The starting design is a 65-residue minibinder that lays three strands and a helix against a largely helical piece of DNA gyrase subunit A from Kineosporia.

Target sequence: MNETDIAEARQRLHILRGFEVAMSRRDEVFETVEAAADADEARTKLSERFDLSEHQAQAVLSLQISQWSTGMREWRTAEIARCEELLKGADPA

Starting design: MRITIRLSYRAVKPPSGKEVYILTVIIKADDKKYYFVSFTDNAEDVIDQMEQLLKFGLEYVKKEQ

In silico complex, binder last:
Amino acid sequence: MNETDIAEARQRLHILRGFEVAMSRRDEVFETVEAAADADEARTKLSERFDLSEHQAQAVLSLQISQWSTGMREWRTAEIARCEELLKGADPA
Amino acid sequence: MRITIRLSYRAVKPPSGKEVYILTVIIKADDKKYYFVSFTDNAEDVIDQMEQLLKFGLEYVKKEQ
């Protein structure tokens, strides 16, 4: 597994972790976005309120409504496990 | 400054049946690489979502400079 594959998997996992946080608190996410004047303010508020990186907050804002479905949630859970498995040998102790 | 951009996507099919598209943008600015990822289960959205991901990534890299 090369350096690019490892970095990509780490970023995938990071983004998926952000989705876990946001979807566990979905009412707060929509409240935060509704209170924001624009996307830049929404991203900043999401990052601050949910302790998300700028990348994670942007990814949450980019979610399509359909991606909140049960099928997409199941896929994300499985993808997290795949990323964690893939990264076991790459992370120095 | 020299910037190179790599855009890629791939489809995976989970046991639940519907294909999911994993979108990746890699931006290299000088010696530093940045990785941006997005997901969609709608093939018709891939180009739009790739564009939005690239725009976000370029703005992010610009701020980091």

The binder's third strand runs along target Q11 and R12 and on toward I15, L16 and F19. Its first two strands reach target W75, while its helix faces target E54, H55, Q58 and Q64. Every structure and binding outcome here is computed, and none comes from a measurement. Each trial makes a mutation in the best binder so far, called the reference, and compares the two.

## Trial 1: D45L

D45, on the binder's helix, rests against target Q64 and hydrogen bonds to it. Where does D45L stand relative to the reference in predicted binding?

Level with it. Leucine keeps the contact with Q64 but cannot make the hydrogen bond, which suggests that this bond adds little. The reference stays.

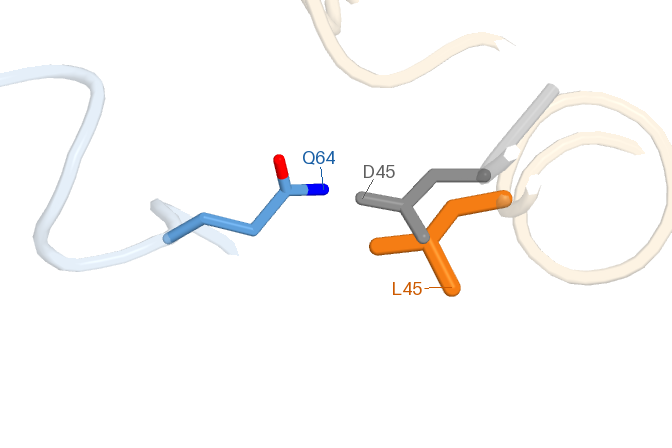
D45L beside target Q64, with the old side chain in gray, the new one in orange and the target in blue. The close-ups each come from a single predicted structure, whose polar contacts are dashed; the text counts only contacts that most of the models share.

## Trial 2: Y35F

On the third strand, binder Y35 touches target A7 and Q11 and has a backbone hydrogen bond with Q11. Is Y35F predicted to be a stronger binder than the reference?

No, it is equivalent, and Y35 stays. Phenylalanine lacks the bond but lies against target T4, A7, E8 and Q11, so the ring seems to matter more than its hydroxyl.

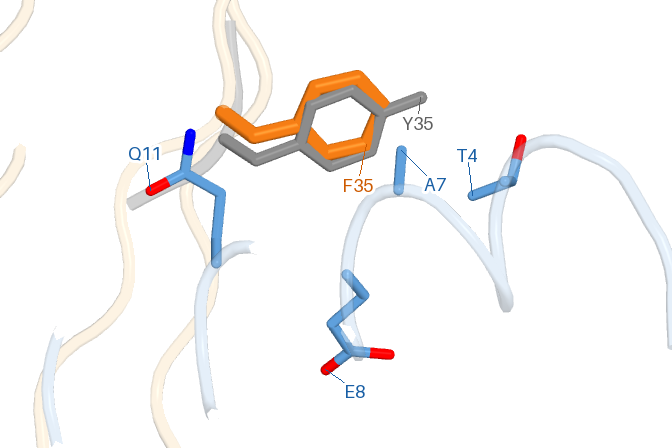
Y35F with target T4, A7, E8 and Q11.

## Trial 3: R10E

Binder R10, on the first strand, holds its positive charge close to that of target R12. Does R10E hurt predicted binding?

No, binding is essentially unchanged in the model. Glutamate forms a salt bridge with R12, and binder Y35 picks up target T4. Water may screen these charges enough to blunt the benefit, and the mutation is not kept.

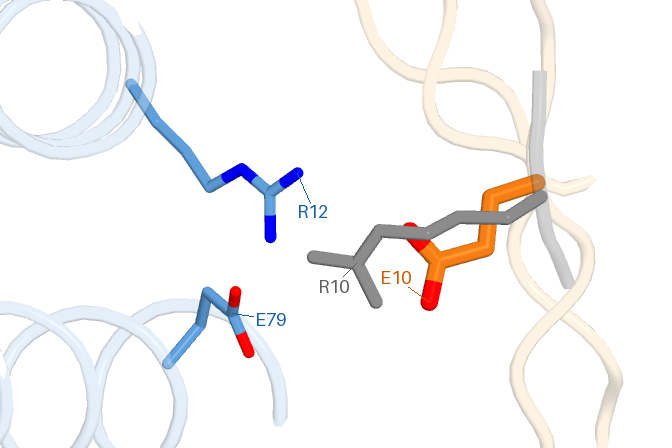
R10E with target R12 and E79.

## Trial 4: F39K

Binder F39, on the third strand, sits among target R12, I15, L16, F19 and W75, with a backbone hydrogen bond to Q67. What does F39K do to the computed affinity?

It lowers it. The variant cannot be placed reliably on the target. The likely reason is that lysine removes a fitted ring and brings a charge into a mostly hydrophobic pocket.

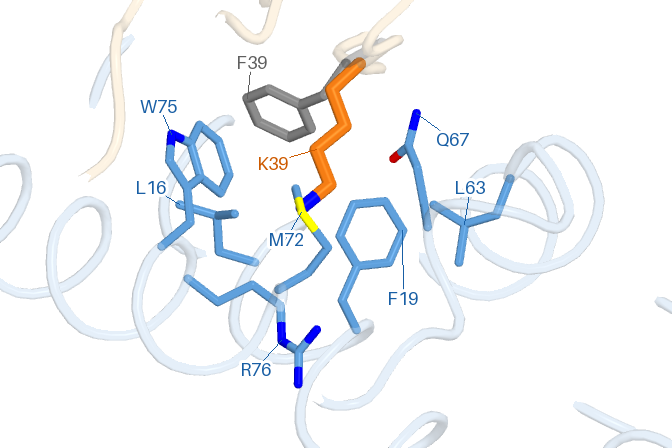
F39K with target residues including L16, F19, Q67 and W75.

## Trial 5: V12A

Binder V12, on the first strand, leans on target W75. Would V12A make the binder better?

Probably not, as predicted binding looks unchanged. Alanine only grazes W75, and binder Y35 loses its backbone hydrogen bond with target Q11. Other binder residues also cover W75, which may make up for the smaller side chain. V12 stays.

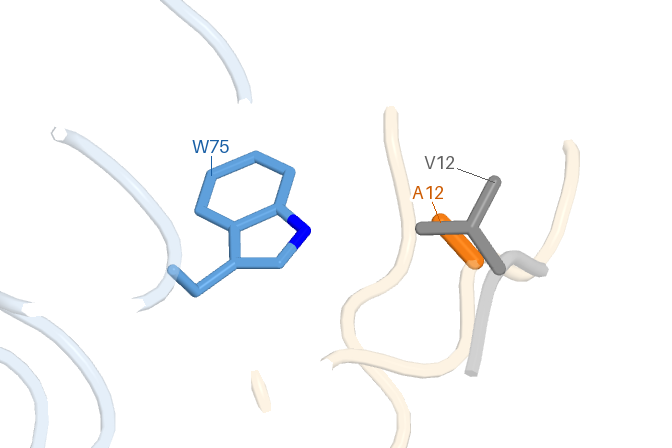
V12A beside target W75.

## Trial 6: F56G

F56, on the binder's helix, lies against target H55 and Q58. Where does the prediction put F56G relative to the reference?

Behind it, with no trustworthy bound arrangement. Glycine removes the whole side chain and tends to loosen helices, so lost contact, a less stable helix or both could be responsible.

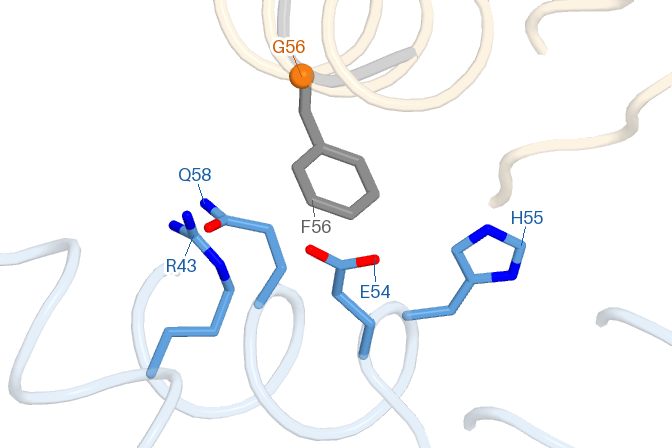
F56G laid onto the earlier design's pose, with target R43, E54, H55 and Q58.

## Trial 7: T40N

Binder T40, on the third strand, hydrogen bonds to target Q64. Is the T40N variant expected to bind more strongly than the reference?

No, about equally, so T40 stays. Asparagine makes only glancing contact with Q64. As in the first trial, a single hydrogen bond to this loop residue appears dispensable.

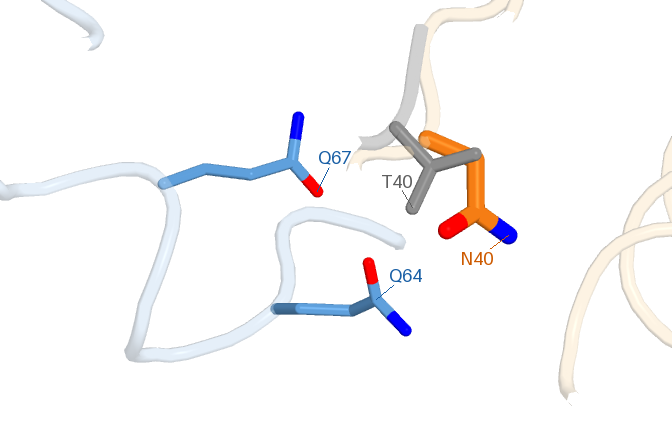
T40N with target Q64 and Q67.

## Trial 8: Y60H

Y60, on the binder's helix, touches target E54. Does Y60H hurt binding in the model?

No, it is much the same. Histidine has no lasting contact with the target, which suggests that this position bears little of the load. The reference keeps its tyrosine.

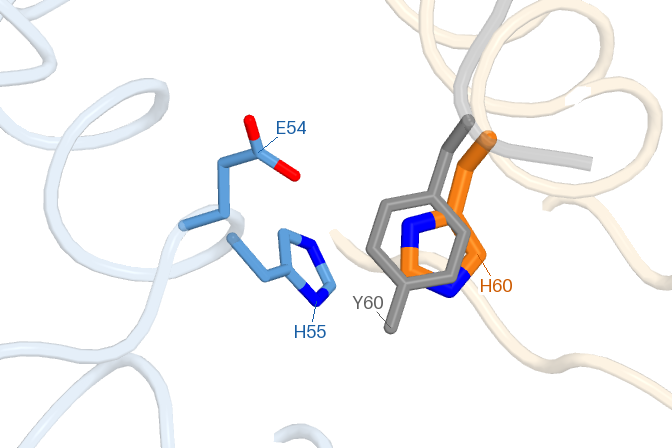
Y60H with target E54 and H55.

## Trial 9: F39T

The ring of binder F39 occupies the pocket formed by target R12, I15, L16, F19 and W75. What does F39T do to predicted affinity?

It reduces it, and the model finds no convincing way to seat the variant. Threonine is uncharged, so charge alone cannot explain both this result and lysine's. The pocket probably needs a large nonpolar side chain to fill it.

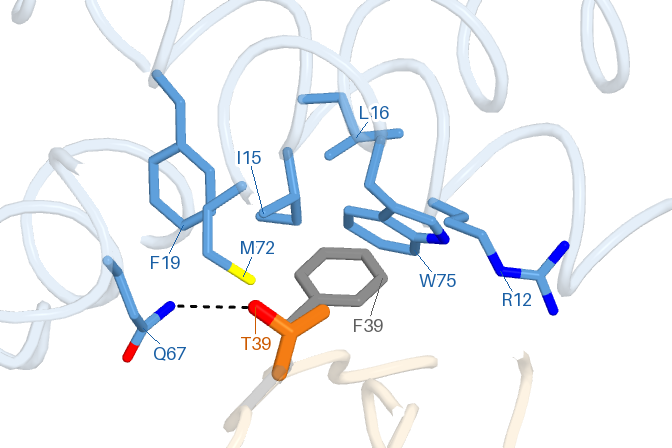
F39T with target residues including R12, I15, L16, F19 and W75.

## Trial 10: Y35K

Binder Y35 lies along the target helix that carries A7 and Q11. Would Y35K make a better binder?

Probably not, since predicted binding looks worse and the binder's placement becomes uncertain. Phenylalanine is tolerated here, so the likely loss is the flat aromatic surface, which a flexible, charged lysine cannot supply.

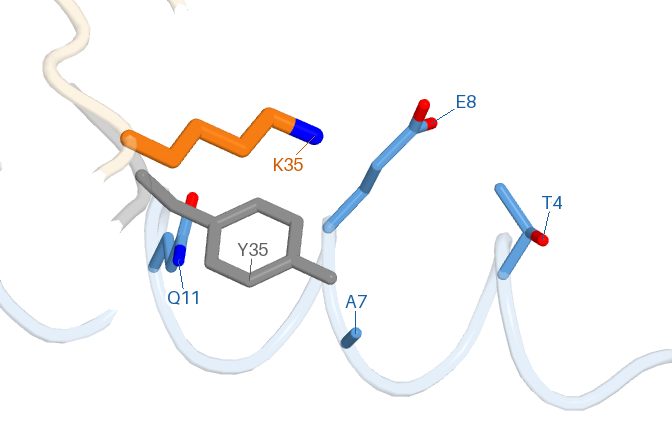
Y35K with target T4, A7, E8 and Q11.

## Trial 11: K18V

Binder K18 sits in the loop before the second strand and has no consistent contact with the target. Where does K18V stand against the reference in computed binding?

Ahead of it, and the variant becomes the new reference. Valine settles against target G71 and M72, while binder Y35 gains contact with target T4. A compact nonpolar side chain plausibly suits the open surface at a glycine and the greasy methionine beside it.

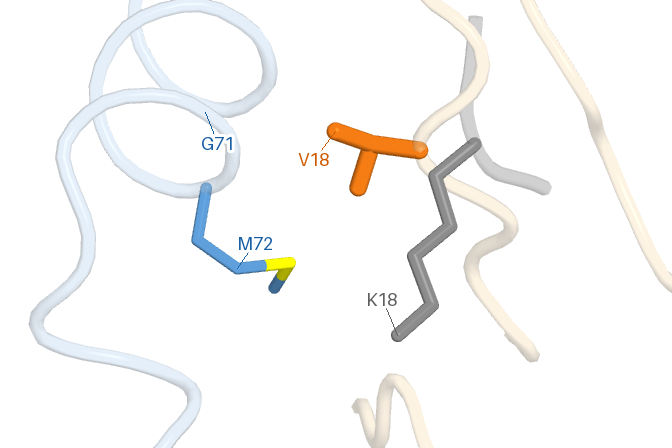
K18V with target G71 and M72.

## Trial 12: K63R

K63, near the end of the binder's helix, just brushes target E54. Is K63R modelled as a stronger binder than the reference?

No, the two are equivalent, and K63 stays. Arginine forms a salt bridge with E54 but also comes near the positive target R43, so attraction and repulsion may cancel.

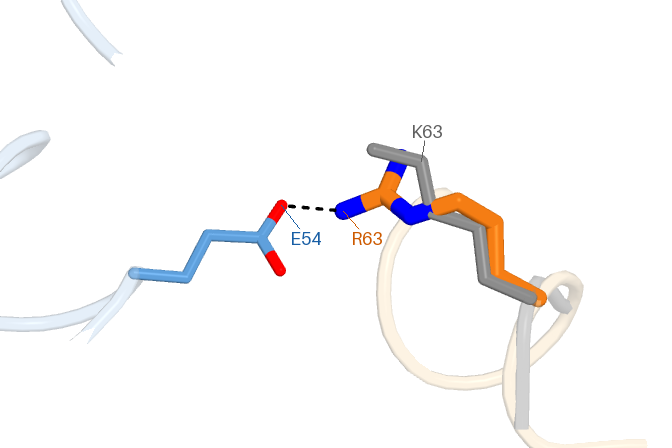
K63R beside target E54.

## Trial 13: F36W

Binder F36, on the third strand, rests against target H55. Is F36W predicted to hurt binding?

Yes, severely. No dependable complex emerges, so there are no new contacts to inspect. Tryptophan is still aromatic, but its double ring may be too bulky for the space.

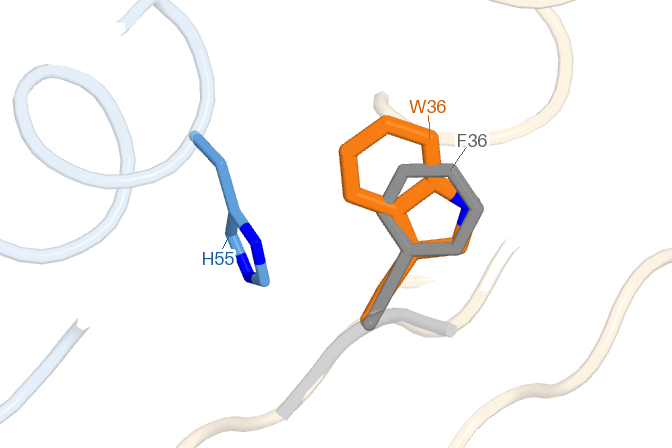
F36W beside target H55.

## Trial 14: F39Y

Binder F39 touches target R12, I15, L16, F19 and W75 and makes a backbone hydrogen bond with Q67. What does F39Y do to the expected affinity?

It lowers it. Tyrosine stays in the pocket but loses F19 and the bond to Q67. Elsewhere, binder V18 leaves target G71, binder I22 leaves target W75, and binder Y35 loses its bond with target Q11. The pocket seems to accommodate a hydroxyl poorly, favoring a ring that is wholly nonpolar.

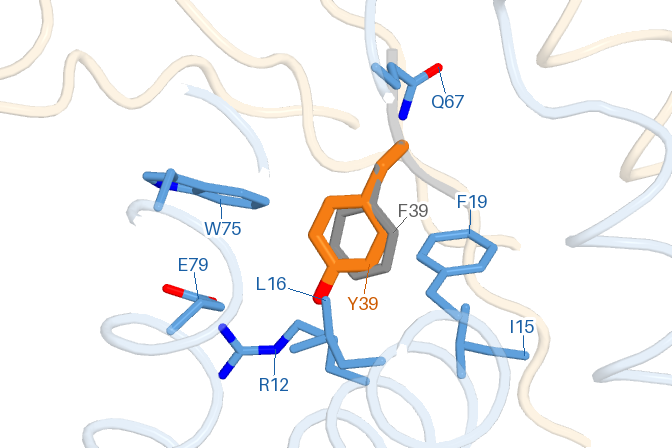
F39Y with target residues including I15, L16, F19, Q67 and W75.

## Trial 15: F36Q

The reference still has binder F36 against target H55. Would F36Q improve the binder?

Probably not, for it looks far worse in the prediction and has no reliable position on the target. With both a larger ring and a polar chain faring badly, this site appears to need phenylalanine's size and nonpolar character, perhaps partly to support the binder's own fold.

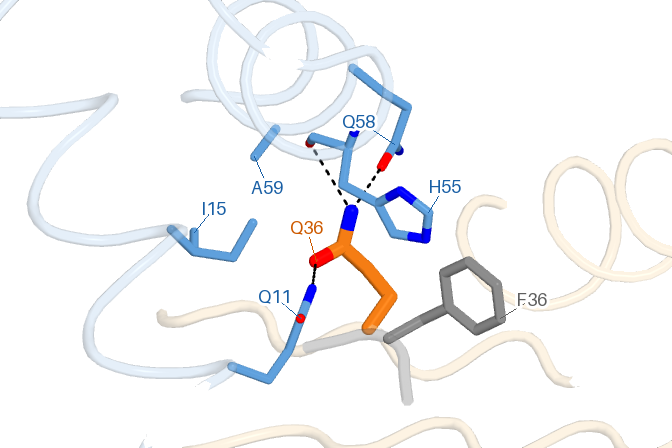
F36Q with target Q11, I15, H55, Q58 and A59.

## Trial 16: F56Y

In the current reference, F56 on the binder's helix touches target E54, H55 and Q58. Where does F56Y fall relative to the reference in predicted binding?

Ahead, so it joins K18V in the reference. Tyrosine keeps the ring against H55 and Q58 and adds a hydrogen bond to H55, although the E54 contact goes and binder D41 loses a hydrogen bond to target S66. A ring with a polar tip probably suits this polar patch.

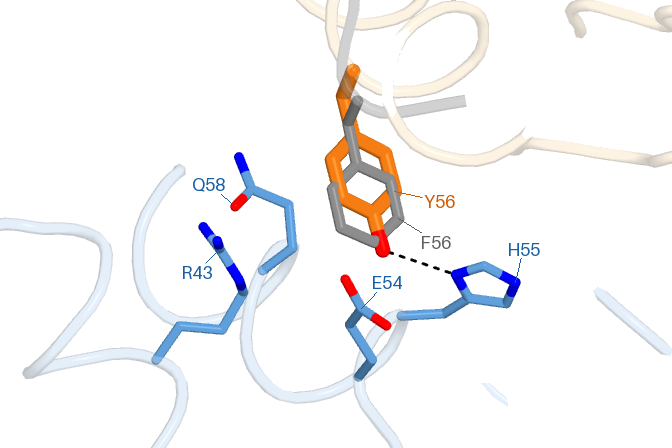
F56Y with target R43, E54, H55 and Q58.

## Trial 17: V20A

Binder V20, on the second strand, presses against target M72 and W75. Is V20A predicted to bind more strongly than the reference?

Yes, and it is carried forward. Alanine still touches both residues. Binder V12 and P14 now gain contact with target W75, and V12 adds a backbone hydrogen bond to it. In exchange, binder V18 leaves target M72 and binder T24 loses its hydrogen bond to target E8. The smaller side chain may let its neighbors close in around W75.

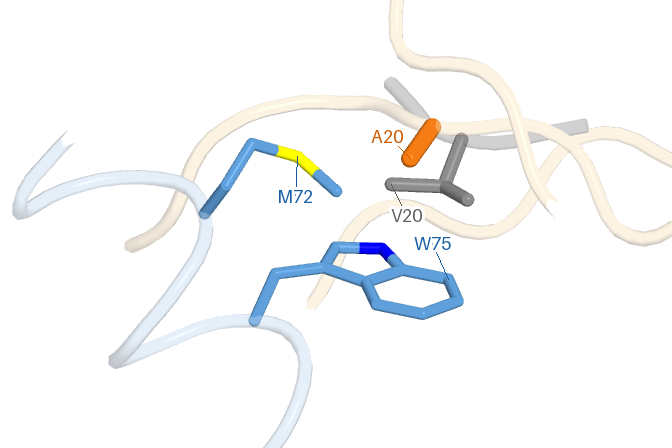
V20A with target M72 and W75.

## Trial 18: Y35F

Binder Y35 now touches target T4, A7, E8 and Q11 and retains its backbone hydrogen bond with Q11. Does Y35F hurt computed binding in this setting?

No, it is essentially unchanged, and Y35 stays. Phenylalanine covers the same residues without the bond, while binder I26 loses contact with target E8. Again the ring appears to do the work.

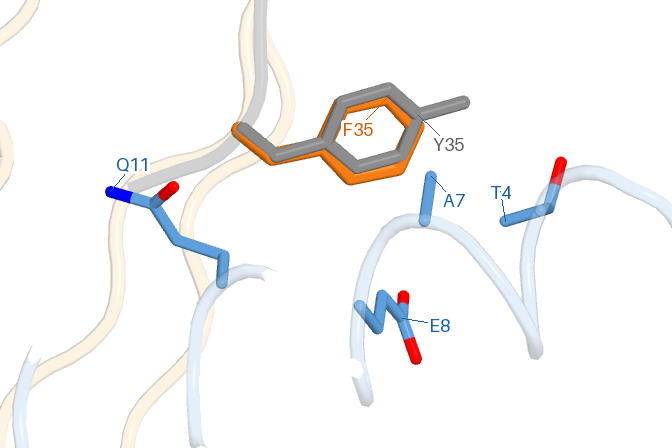
Y35F with target T4, A7, E8 and Q11.

## Trial 19: D41N

Binder D41, in the loop after the third strand, hydrogen bonds to target S66 and touches both S66 and M72. What does D41N do to predicted affinity?

It lowers it sharply. Asparagine keeps the hydrogen bond and the M72 contact. However, binder V12 loses its backbone bond with target W75, binder V18 leaves W75, and binder A20 leaves target M72. The negative charge may help position this region, but the local contacts do not explain so large a drop.

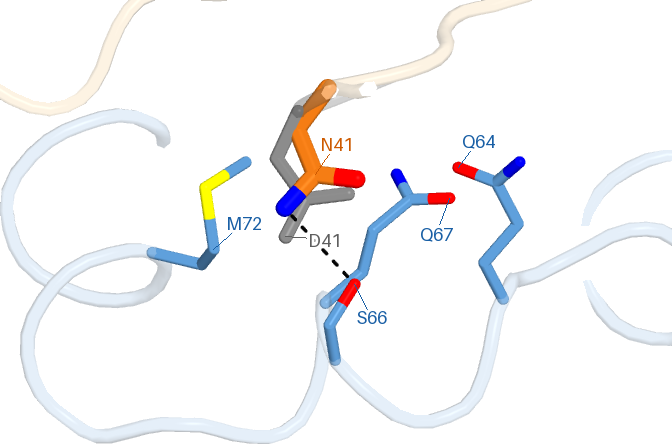
D41N with target Q64, S66, Q67 and M72.

## What this target wants

The best design carries K18V/V20A/F56Y. It is predicted to bind far better than the starting design, and its interface is modelled with confidence.

Final design: MRITIRLSYRAVKPPSGVEAYILTVIIKADDKKYYFVSFTDNAEDVIDQMEQLLKYGLEYVKKEQ

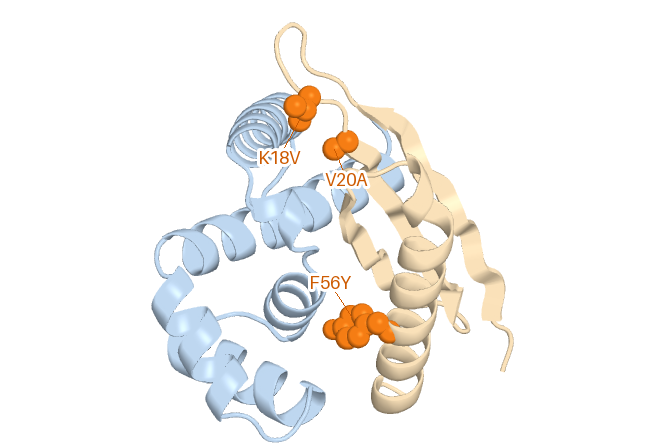
The whole final complex, with the target in pale blue, the binder in pale orange and the side chains that differ from the start as orange spheres.

The predictions favor an interface carried by aromatic binder residues. They prefer phenylalanine at 39, in the pocket around target I15, L16 and F19, and at 36, beside target H55. Position 35 takes either tyrosine or phenylalanine, while 56 does best with a tyrosine that hydrogen bonds to target H55. Around target G71, M72 and W75, they favor small nonpolar binder side chains, valine at 18 and alanine at 20, with aspartate retained at 41.

New salt bridges from binder positions 10 and 63 bring no clear predicted gain, and the mutations tried at 12, 40, 45 and 60 make little difference. The predictions argue against removing the rings at 35, 36, 39 or 56, enlarging the ring at 36, adding a hydroxyl at 39, or replacing the aspartate at 41 with its neutral amide.